Designing a nanobody against a Mycena glycoside hydrolase

How can one protein surface satisfy both greasy side chains that need burying and polar groups that need partners once water is displaced? That was the problem posed by a site on a glycoside hydrolase family 81 protein from Mycena, where a helix, several strands and a loop offered a mixture of the two. All structures and outcomes here were computed, with each effect inferred by comparing predicted interfaces rather than measured.

The target sequence was: MRFSATLAVLASVVGFATAADNRLLYQLPSSETPVSFAVAFGNACASYAPALGAGLTFRYFQVQPGNFQGQNTETQAKIFCSFQDAAGVASLFTNEVATSVGATAL

The starting nanobody was: EVQLVESGGGVVQPGGSLRLSCAASGFTVEPYYMYWYRQAAGIERELIAAIDTDGDKAYVDSVKGRFTISRDNSENTMYLQMNSLRAEDTGLYYCATDTYDDDYYPRMYWGQGTLVTVSS

Predicted structure:
Amino acid sequence: MRFSATLAVLASVVGFATAADNRLLYQLPSSETPVSFAVAFGNACASYAPALGAGLTFRYFQVQPGNFQGQNTETQAKIFCSFQDAAGVASLFTNEVATSVGATAL
Amino acid sequence: EVQLVESGGGVVQPGGSLRLSCAASGFTVEPYYMYWYRQAAGIERELIAAIDTDGDKAYVDSVKGRFTISRDNSENTMYLQMNSLRAEDTGLYYCATDTYDDDYYPRMYWGQGTLVTVSS
Repeated sequence: MRFSATLAVLASVVGFATAADNRLLYQLPSSETPVSFAVAFGNACASYAPALGAGLTFRYFQVQPGNFQGQNTETQAKIFCSFQDAAGVASLFTNEVATSVGATAL
Repeated sequence: EVQLVESGGGVVQPGGSLRLSCAASGFTVEPYYMYWYRQAAGIERELIAAIDTDGDKAYVDSVKGRFTISRDNSENTMYLQMNSLRAEDTGLYYCATDTYDDDYYPRMYWGQGTLVTVSS
């Protein structure tokens, strides 16, 4: 039986999470638009070697322009990178992948 | 029922062109980013093109200048015009959309894929 992906929090060692937004806020590289960043981040997420080497399967990514108040839609985004194990338990690699493509955590 | 259906794949010689379509049903594409992926045998899917809600576009370097993504929201359809095709473009092409309806359960929808074969 596959577990539905529940929201994971930073301290979620056992996979339990509250109903929290898993997206993290990032400053986009100055050379990127939100759509160009979505291509760079989406590919970096899906091919993230440490996750694949650990036997995890890419699940999905998201890039939503702007901060959590809907501001700064050209320079910031809420982002999310998710993998799953064979049991369907989700793991997030958002910080690692975002840093690898030049975004800065806010 | 939410569906994305790709069409337009086929066999073409190197240097040729194909136009792929992605027709959506069960939802309206207009407020969402849309993506084209491709997958060669034995390789992970590669995101190759994206189009945002305003029609801004982005591509990976390997297709830039040869492929053009576009959308027609009135027909609920996205397109990929592929020119100057090469053998390495062979693969299964998927459309996908990022329908962010619920912060709790974010969701991507995928089509079944359409096969593109570039061979002499």

Residues are numbered sequentially along each chain, without an antibody numbering scheme. Each variant carried substitutions in the nanobody and was compared with the parent sequence, meaning the best design up to that point.

1. The first variant combined Tyr35Trp in CDR1 with Tyr105Thr in CDR3. Tyr35 had rested on target Phe61, while Tyr105 had grazed target Ala5. The predicted effect on binding was strongly unfavorable. Trp35 met target Ala38 instead and the nanobody shifted, suggesting that the larger ring fitted poorly, although neither substitution was tested alone.

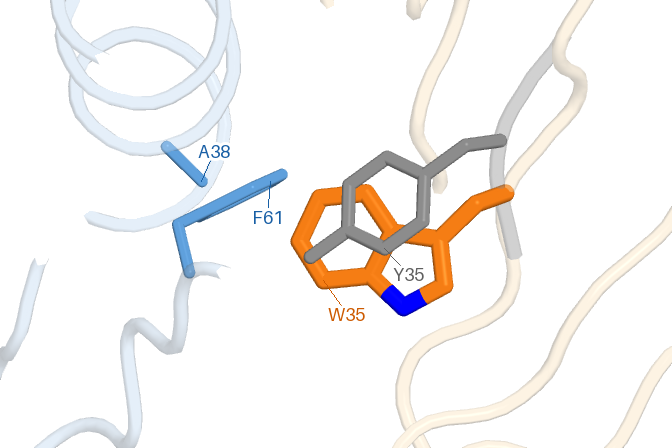
Tyr35Trp is shown with target Ala38 and Phe61, with the old side chain gray, the new one orange and target residues blue. The close-ups each come from a single predicted structure, whose polar contacts are dashed; the description keeps to bonds found in a majority of the models.

2. Next came Thr53Ile in CDR2 and Asp98His in CDR3. Thr53 had no stable partner, whereas Asp98 had hydrogen-bonded to target Gln62. With both adopted, the target was expected to be held about as tightly. Ile53 found no partner either, and His98 touched Gln62 without the hydrogen bond in a shifted pose, so that bond seemed dispensable.

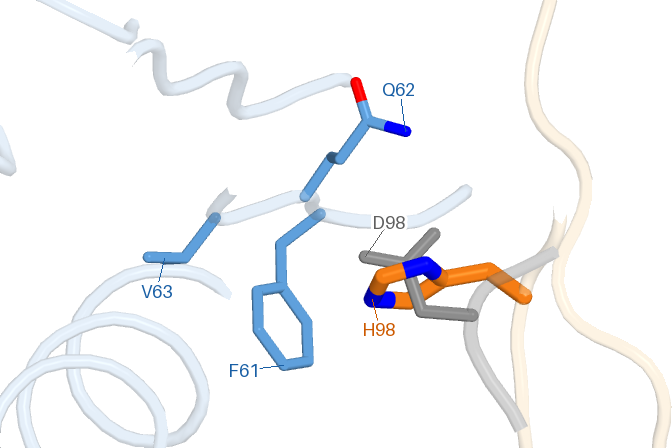
Asp98His is shown with target Phe61, Gln62 and Val63, with the old binder laid onto the new pose.

3. Tyr33Phe in CDR1 was paired with Ala58Val in CDR2. Tyr33 had covered target Pro34, Val35, Ala38 and Pro65, and Ala58 had sat against target Val35 and Ser36. The variant was predicted to lose much affinity. Phe33 kept the same partners and Val58 added target Val39, so the contacts offered no clear explanation, though crowding against the helix was possible.

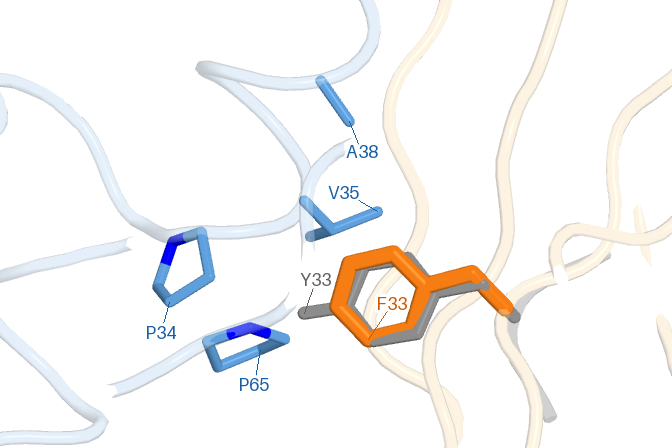
Tyr33Phe is shown with target Pro34, Val35, Ala38 and Pro65.

4. Ala58Arg alone replaced the methyl group beside target Val35 and Ser36. The computed effect on binding was strongly unfavorable. The complex could not be modelled reliably, but a long, charged side chain probably had too little room there.

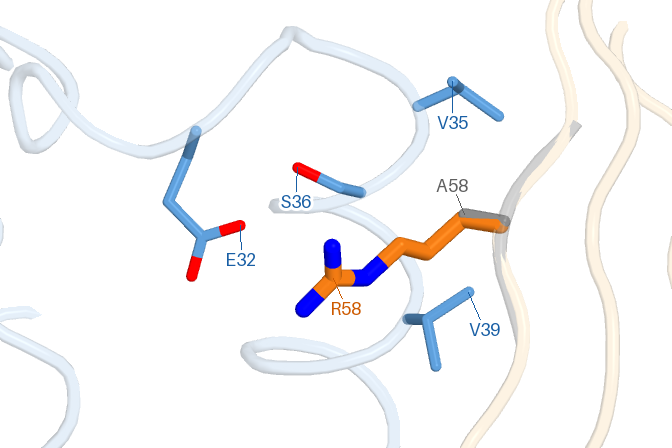
Ala58Arg is shown on the earlier design's pose, with target Glu32, Val35, Ser36 and Val39.

5. Tyr33Phe returned, now with Asp103Tyr in CDR3. Tyr33 had lain against the target's helix and Pro65, while Asp103 had only brushed target Asp21. With this pair adopted, the target was predicted to be held more tightly, and the variant became the parent sequence. Phe33 preserved its contacts, Tyr103 packed against and hydrogen-bonded to target Arg23, and binder Asp98 gained a hydrogen bond to target Tyr60. The new tyrosine plausibly helped, though the credit belonged to the pair.

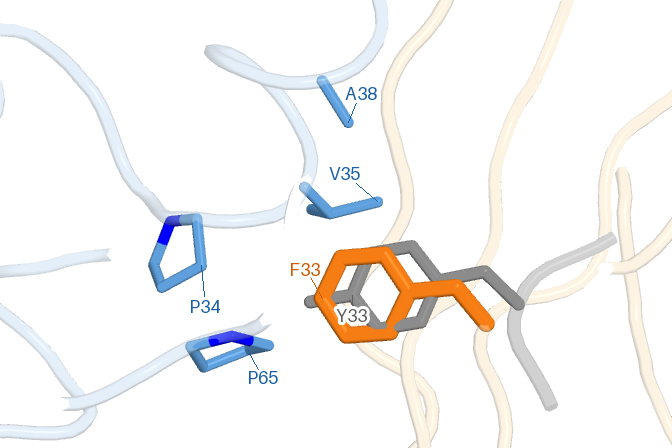
Tyr33Phe is shown among target Pro34, Val35, Ala38 and Pro65.

6. Tyr35Phe removed the hydroxyl from the ring lying against target Phe61. The variant was predicted to keep roughly the affinity of the parent sequence, which stayed in place. Phe35 made the same contact, suggesting that the hydroxyl contributed little.

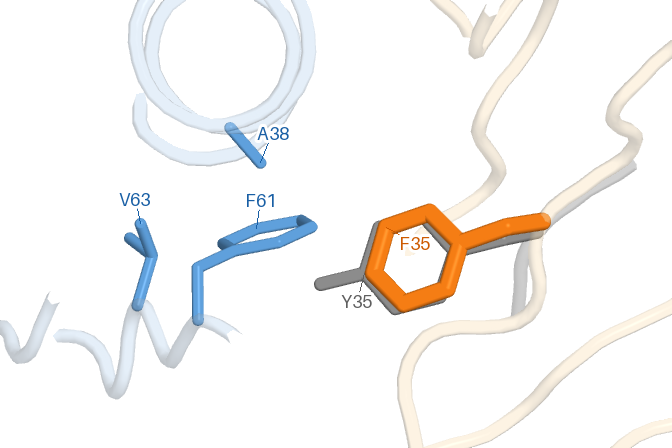
Tyr35Phe is shown with target Ala38, Phe61 and Val63.

7. Lys57Ile and Ala58Met in CDR2 accompanied Tyr100Leu in CDR3. Lys57 had grazed target Val35, Ala58 had adjoined the helix, and Tyr100 had contacted target Gln62, Gln64 and the Val63 backbone. The predicted effect on binding was strongly unfavorable. Ile57 stayed peripheral, Met58 reached target Val39, and Leu100 hardly met the glutamines. Extra bulk at position 58 was again a suspect, alongside the lost tyrosine contacts.

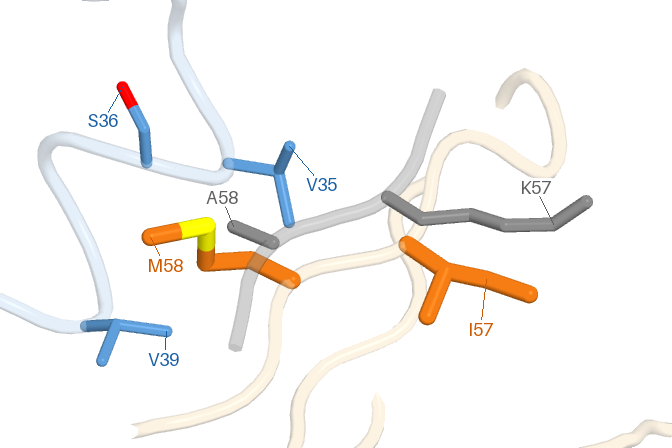
Ala58Met and Lys57Ile are shown with target Val35, Ser36 and Val39.

8. Tyr104Glu and Tyr105Asn replaced neighboring CDR3 rings. Tyr104 had leaned on target Ala19, and Tyr105 had no lasting contact. With both adopted, the target was expected to be held about equally tightly, so neither was kept. Glu104 touched target Ala19 and Ala20, and Asn105 just reached target Arg59. Neither ring appeared essential.

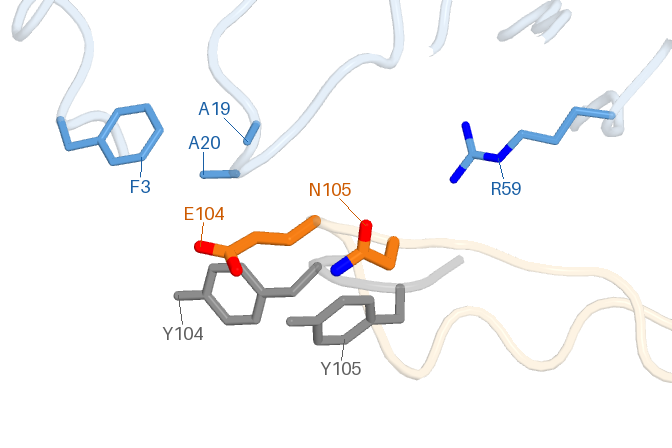
Tyr104Glu and Tyr105Asn are shown with target Phe3, Ala19, Ala20 and Arg59.

9. Asp98Asn, Tyr100Asp and Tyr105Asn came together. Asp98 had hydrogen-bonded to target Tyr60 and Gln62, Tyr100 had lain along target Gln62 through Gln64, and Tyr105 had lacked a steady partner. The variant was predicted to gain affinity and became the parent sequence. Asn98 hydrogen-bonded to the backbone of target Phe61, Asp100 to target Gln64, and Asn105 to target Arg59. Short polar groups apparently suited this strand, though their contributions could not be separated.

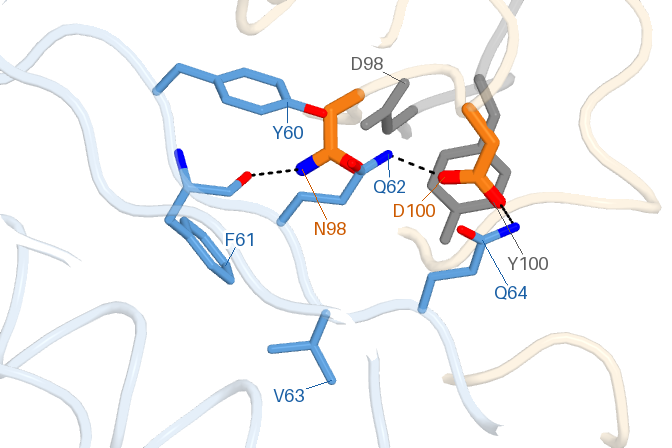
Asp98Asn and Tyr100Asp are shown along target Tyr60 through Gln64.

10. Arg107Pro altered a CDR3 residue that had only skimmed target Tyr60. The modelled effect on binding was strongly unfavorable. Pro107 made no stable contact, the pose moved, and binder Phe33 lost its hold on the target helix. Proline restricts the backbone and lacks an amide hydrogen, so it may have reshaped the loop.

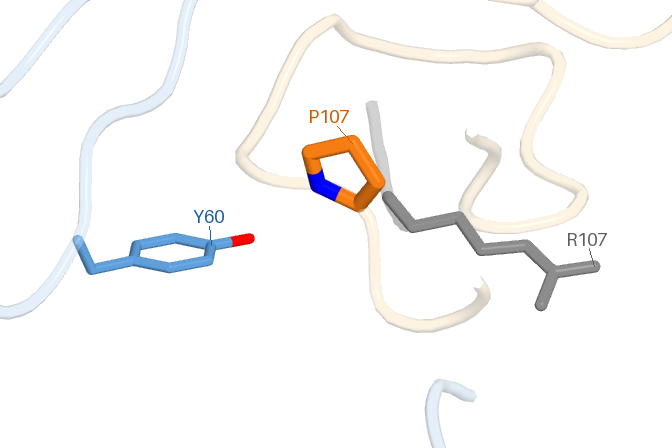
Arg107Pro is shown with target Tyr60.

11. Tyr104Glu was now tried alone, replacing a ring that had contacted target Ala19, Ala20 and Asp21. With it adopted, the target was predicted to be held more tightly, and this became the parent sequence. Glu104 formed backbone-mediated hydrogen bonds with target Ala20 and Asn22, while binder Tyr103 paired its backbone with that of Asn22. The two loops seemed to align better. Since Glu104 with Asn105 had earlier been neutral, the benefit probably depended on the substitutions at 98 and 100.

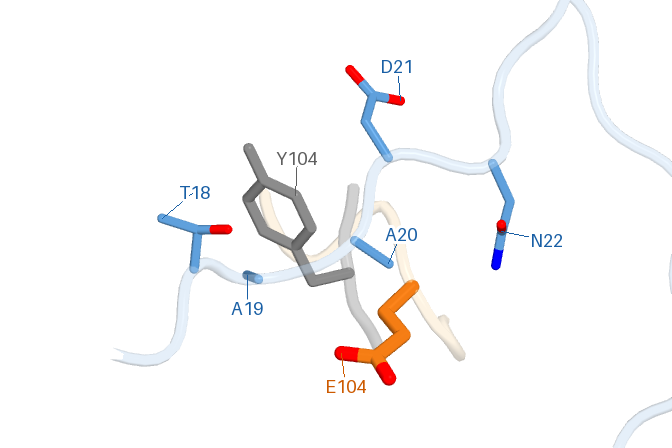
Tyr104Glu is shown with target Thr18 through Asn22.

12. Ala50Glu in CDR2 was combined with Tyr103Ile. Ala50 had lightly touched target Val35 and Val39, and Tyr103 had engaged target Asp21, Asn22, Arg23 and Gln64. The variant was predicted to lose a great deal of affinity. No trustworthy pose emerged, leaving both a charge beside the valines and the missing tyrosine as possible causes.

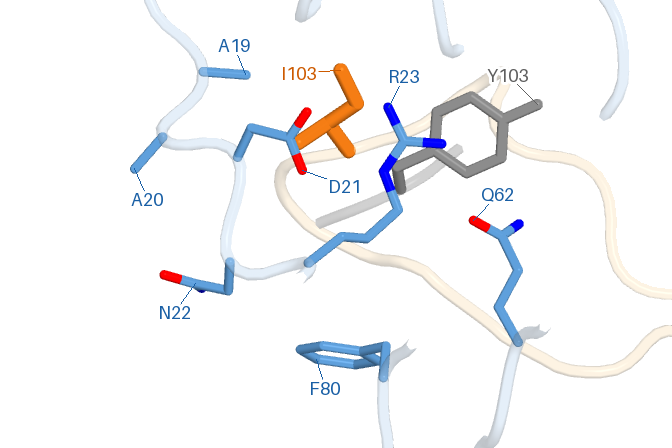
Tyr103Ile is shown with target Ala19 through Arg23, Gln62 and Phe80.

13. Tyr35Met, Asp52Ile and Ala58Val followed. Tyr35 had met target Phe61, Asp52 target Val35, and Ala58 target Val35 and Ser36. The predicted effect on binding was strongly unfavorable. Those contacts survived and Val58 added target Val39, but the binder's framework Leu47 lost target Gly42 and Phe61. A larger residue at 58 may have wedged the surfaces apart, although the other substitutions could have contributed.

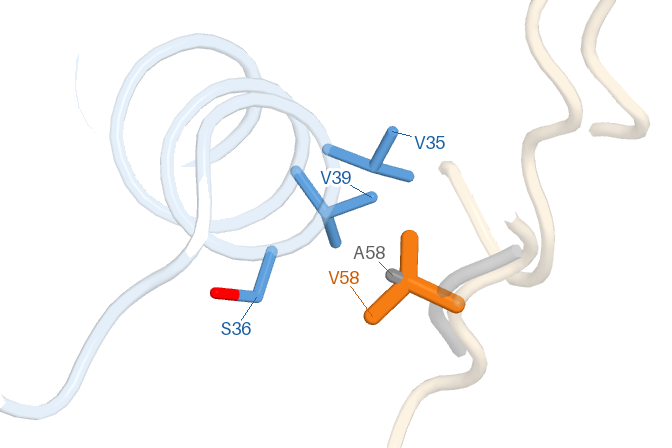
Ala58Val is shown with target Val35, Ser36 and Val39.

14. Glu30Ile in CDR1 accompanied Glu104Asp. Glu30 had no regular partner, while Glu104 had bonded to target Ala20 and Asn22. With both adopted, the target was expected to be held more weakly. Ile30 remained unengaged, Asp104 merely brushed the target loop, and binder Tyr103 lost its backbone bond to Asn22. This suggested that negative charge alone was insufficient at 104.

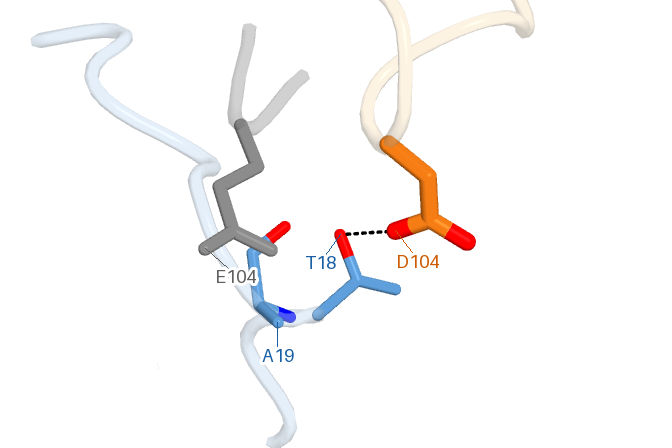
Glu104Asp is shown with target Thr18 and Ala19, with the old binder laid onto the new pose.

15. Phe33Tyr, Asn98Asp and Tyr103Asp restored three starting residues. Phe33 had covered the target's helix, Asn98 its strand around Phe61, and Tyr103 its loop around Asn22. The variant was predicted to lose much affinity. The pose shifted, Tyr33 lost target Pro34, Asp98 lacked the bond to the Phe61 backbone, and Asp103 only grazed target Ala20. All three regions had probably been loosened together.

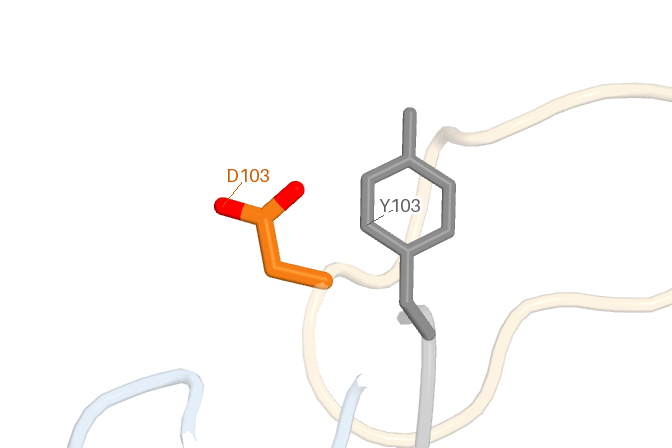
Tyr103Asp is shown with the old binder laid onto the new pose and no target residue near enough to draw.

16. Tyr103Asp was then made alone, where the tyrosine had met target Asp21, Asn22, Arg23 and Gln64. The computed effect on binding was unfavorable. Asp103 formed a salt bridge with Arg23 but lost the other partners, and binder residues 104 to 106 lost backbone hydrogen bonds. Charge pairing apparently could not replace a ring that helped to seat the loop.

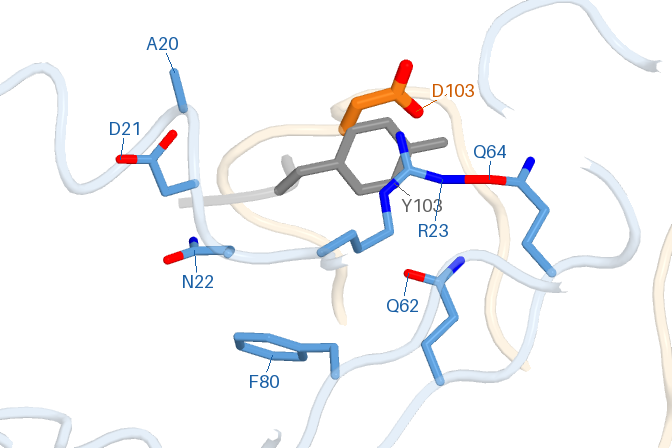
Tyr103Asp is shown with target Ala20 through Arg23, Gln62, Gln64 and Phe80.

17. Phe33Tyr was paired with Tyr103Glu, changing the rings that had rested on the target's helix and loop, respectively. With these adopted, the target was predicted to be held more weakly. Tyr33 again lost target Pro34, Glu103 only brushed target Val9, and binder Glu104 lost its contacts with the target loop. A longer acid seemed unable to replace tyrosine either, though Tyr33 may have shared the blame.

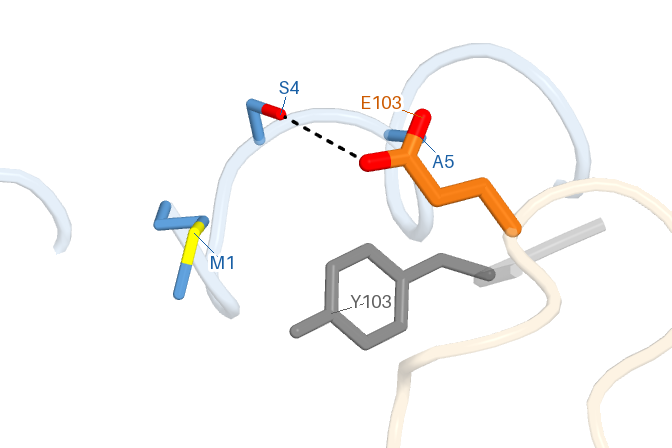
Tyr103Glu is shown with target Met1, Ser4 and Ala5, with the old binder laid onto the new pose.

The best design overall was variant 11, which carried Tyr33Phe, Asp98Asn, Tyr100Asp, Asp103Tyr, Tyr104Glu and Tyr105Asn. It was predicted to bind far better than the starting nanobody, and its interface was modelled with confidence.

Its sequence was: EVQLVESGGGVVQPGGSLRLSCAASGFTVEPYFMYWYRQAAGIERELIAAIDTDGDKAYVDSVKGRFTISRDNSENTMYLQMNSLRAEDTGLYYCATNTDDDYENPRMYWGQGTLVTVSS

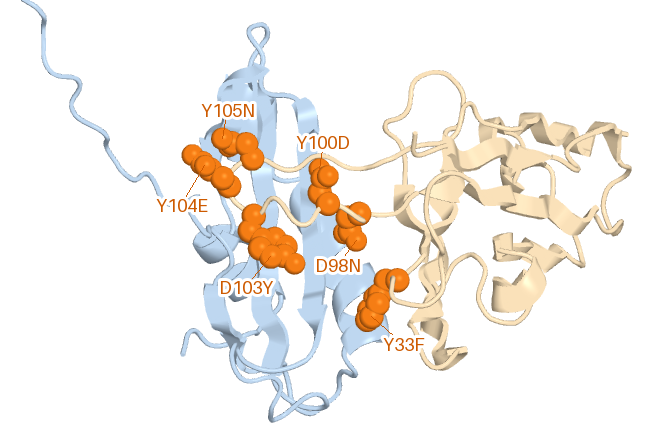
The final complex is shown with the target pale blue, the binder pale orange and the side chains that differ from the start as orange spheres.

So what did this target want from a binder? Around its helix, the predictions favored close hydrophobic packing: binder Phe33 over target Pro34, Val35, Ala38 and Pro65, tyrosine or phenylalanine at binder position 35 against target Phe61, and framework Leu47 alongside. They also favored alanine at binder position 58, since every variant that enlarged it fared far worse.

Along the target's strand and loop, they favored a CDR3 rich in backbone hydrogen bonds. Binder Asn98, Asp100 and Asn105 helped as a group, while Tyr103 and Glu104, each supported by a single-substitution comparison, engaged target Ala20 through Arg23. Binder Pro106, Met108 and Trp110 covered the aromatic patch around target Phe58 and Tyr60, though they were never varied.

The predictions argued against bulk at binder position 58, proline at 107 and an acid at 103, even one that formed a salt bridge. Less certainly, because they appeared only in combinations, tryptophan at 35, glutamate at 50 and aspartate at 104 were also disfavored.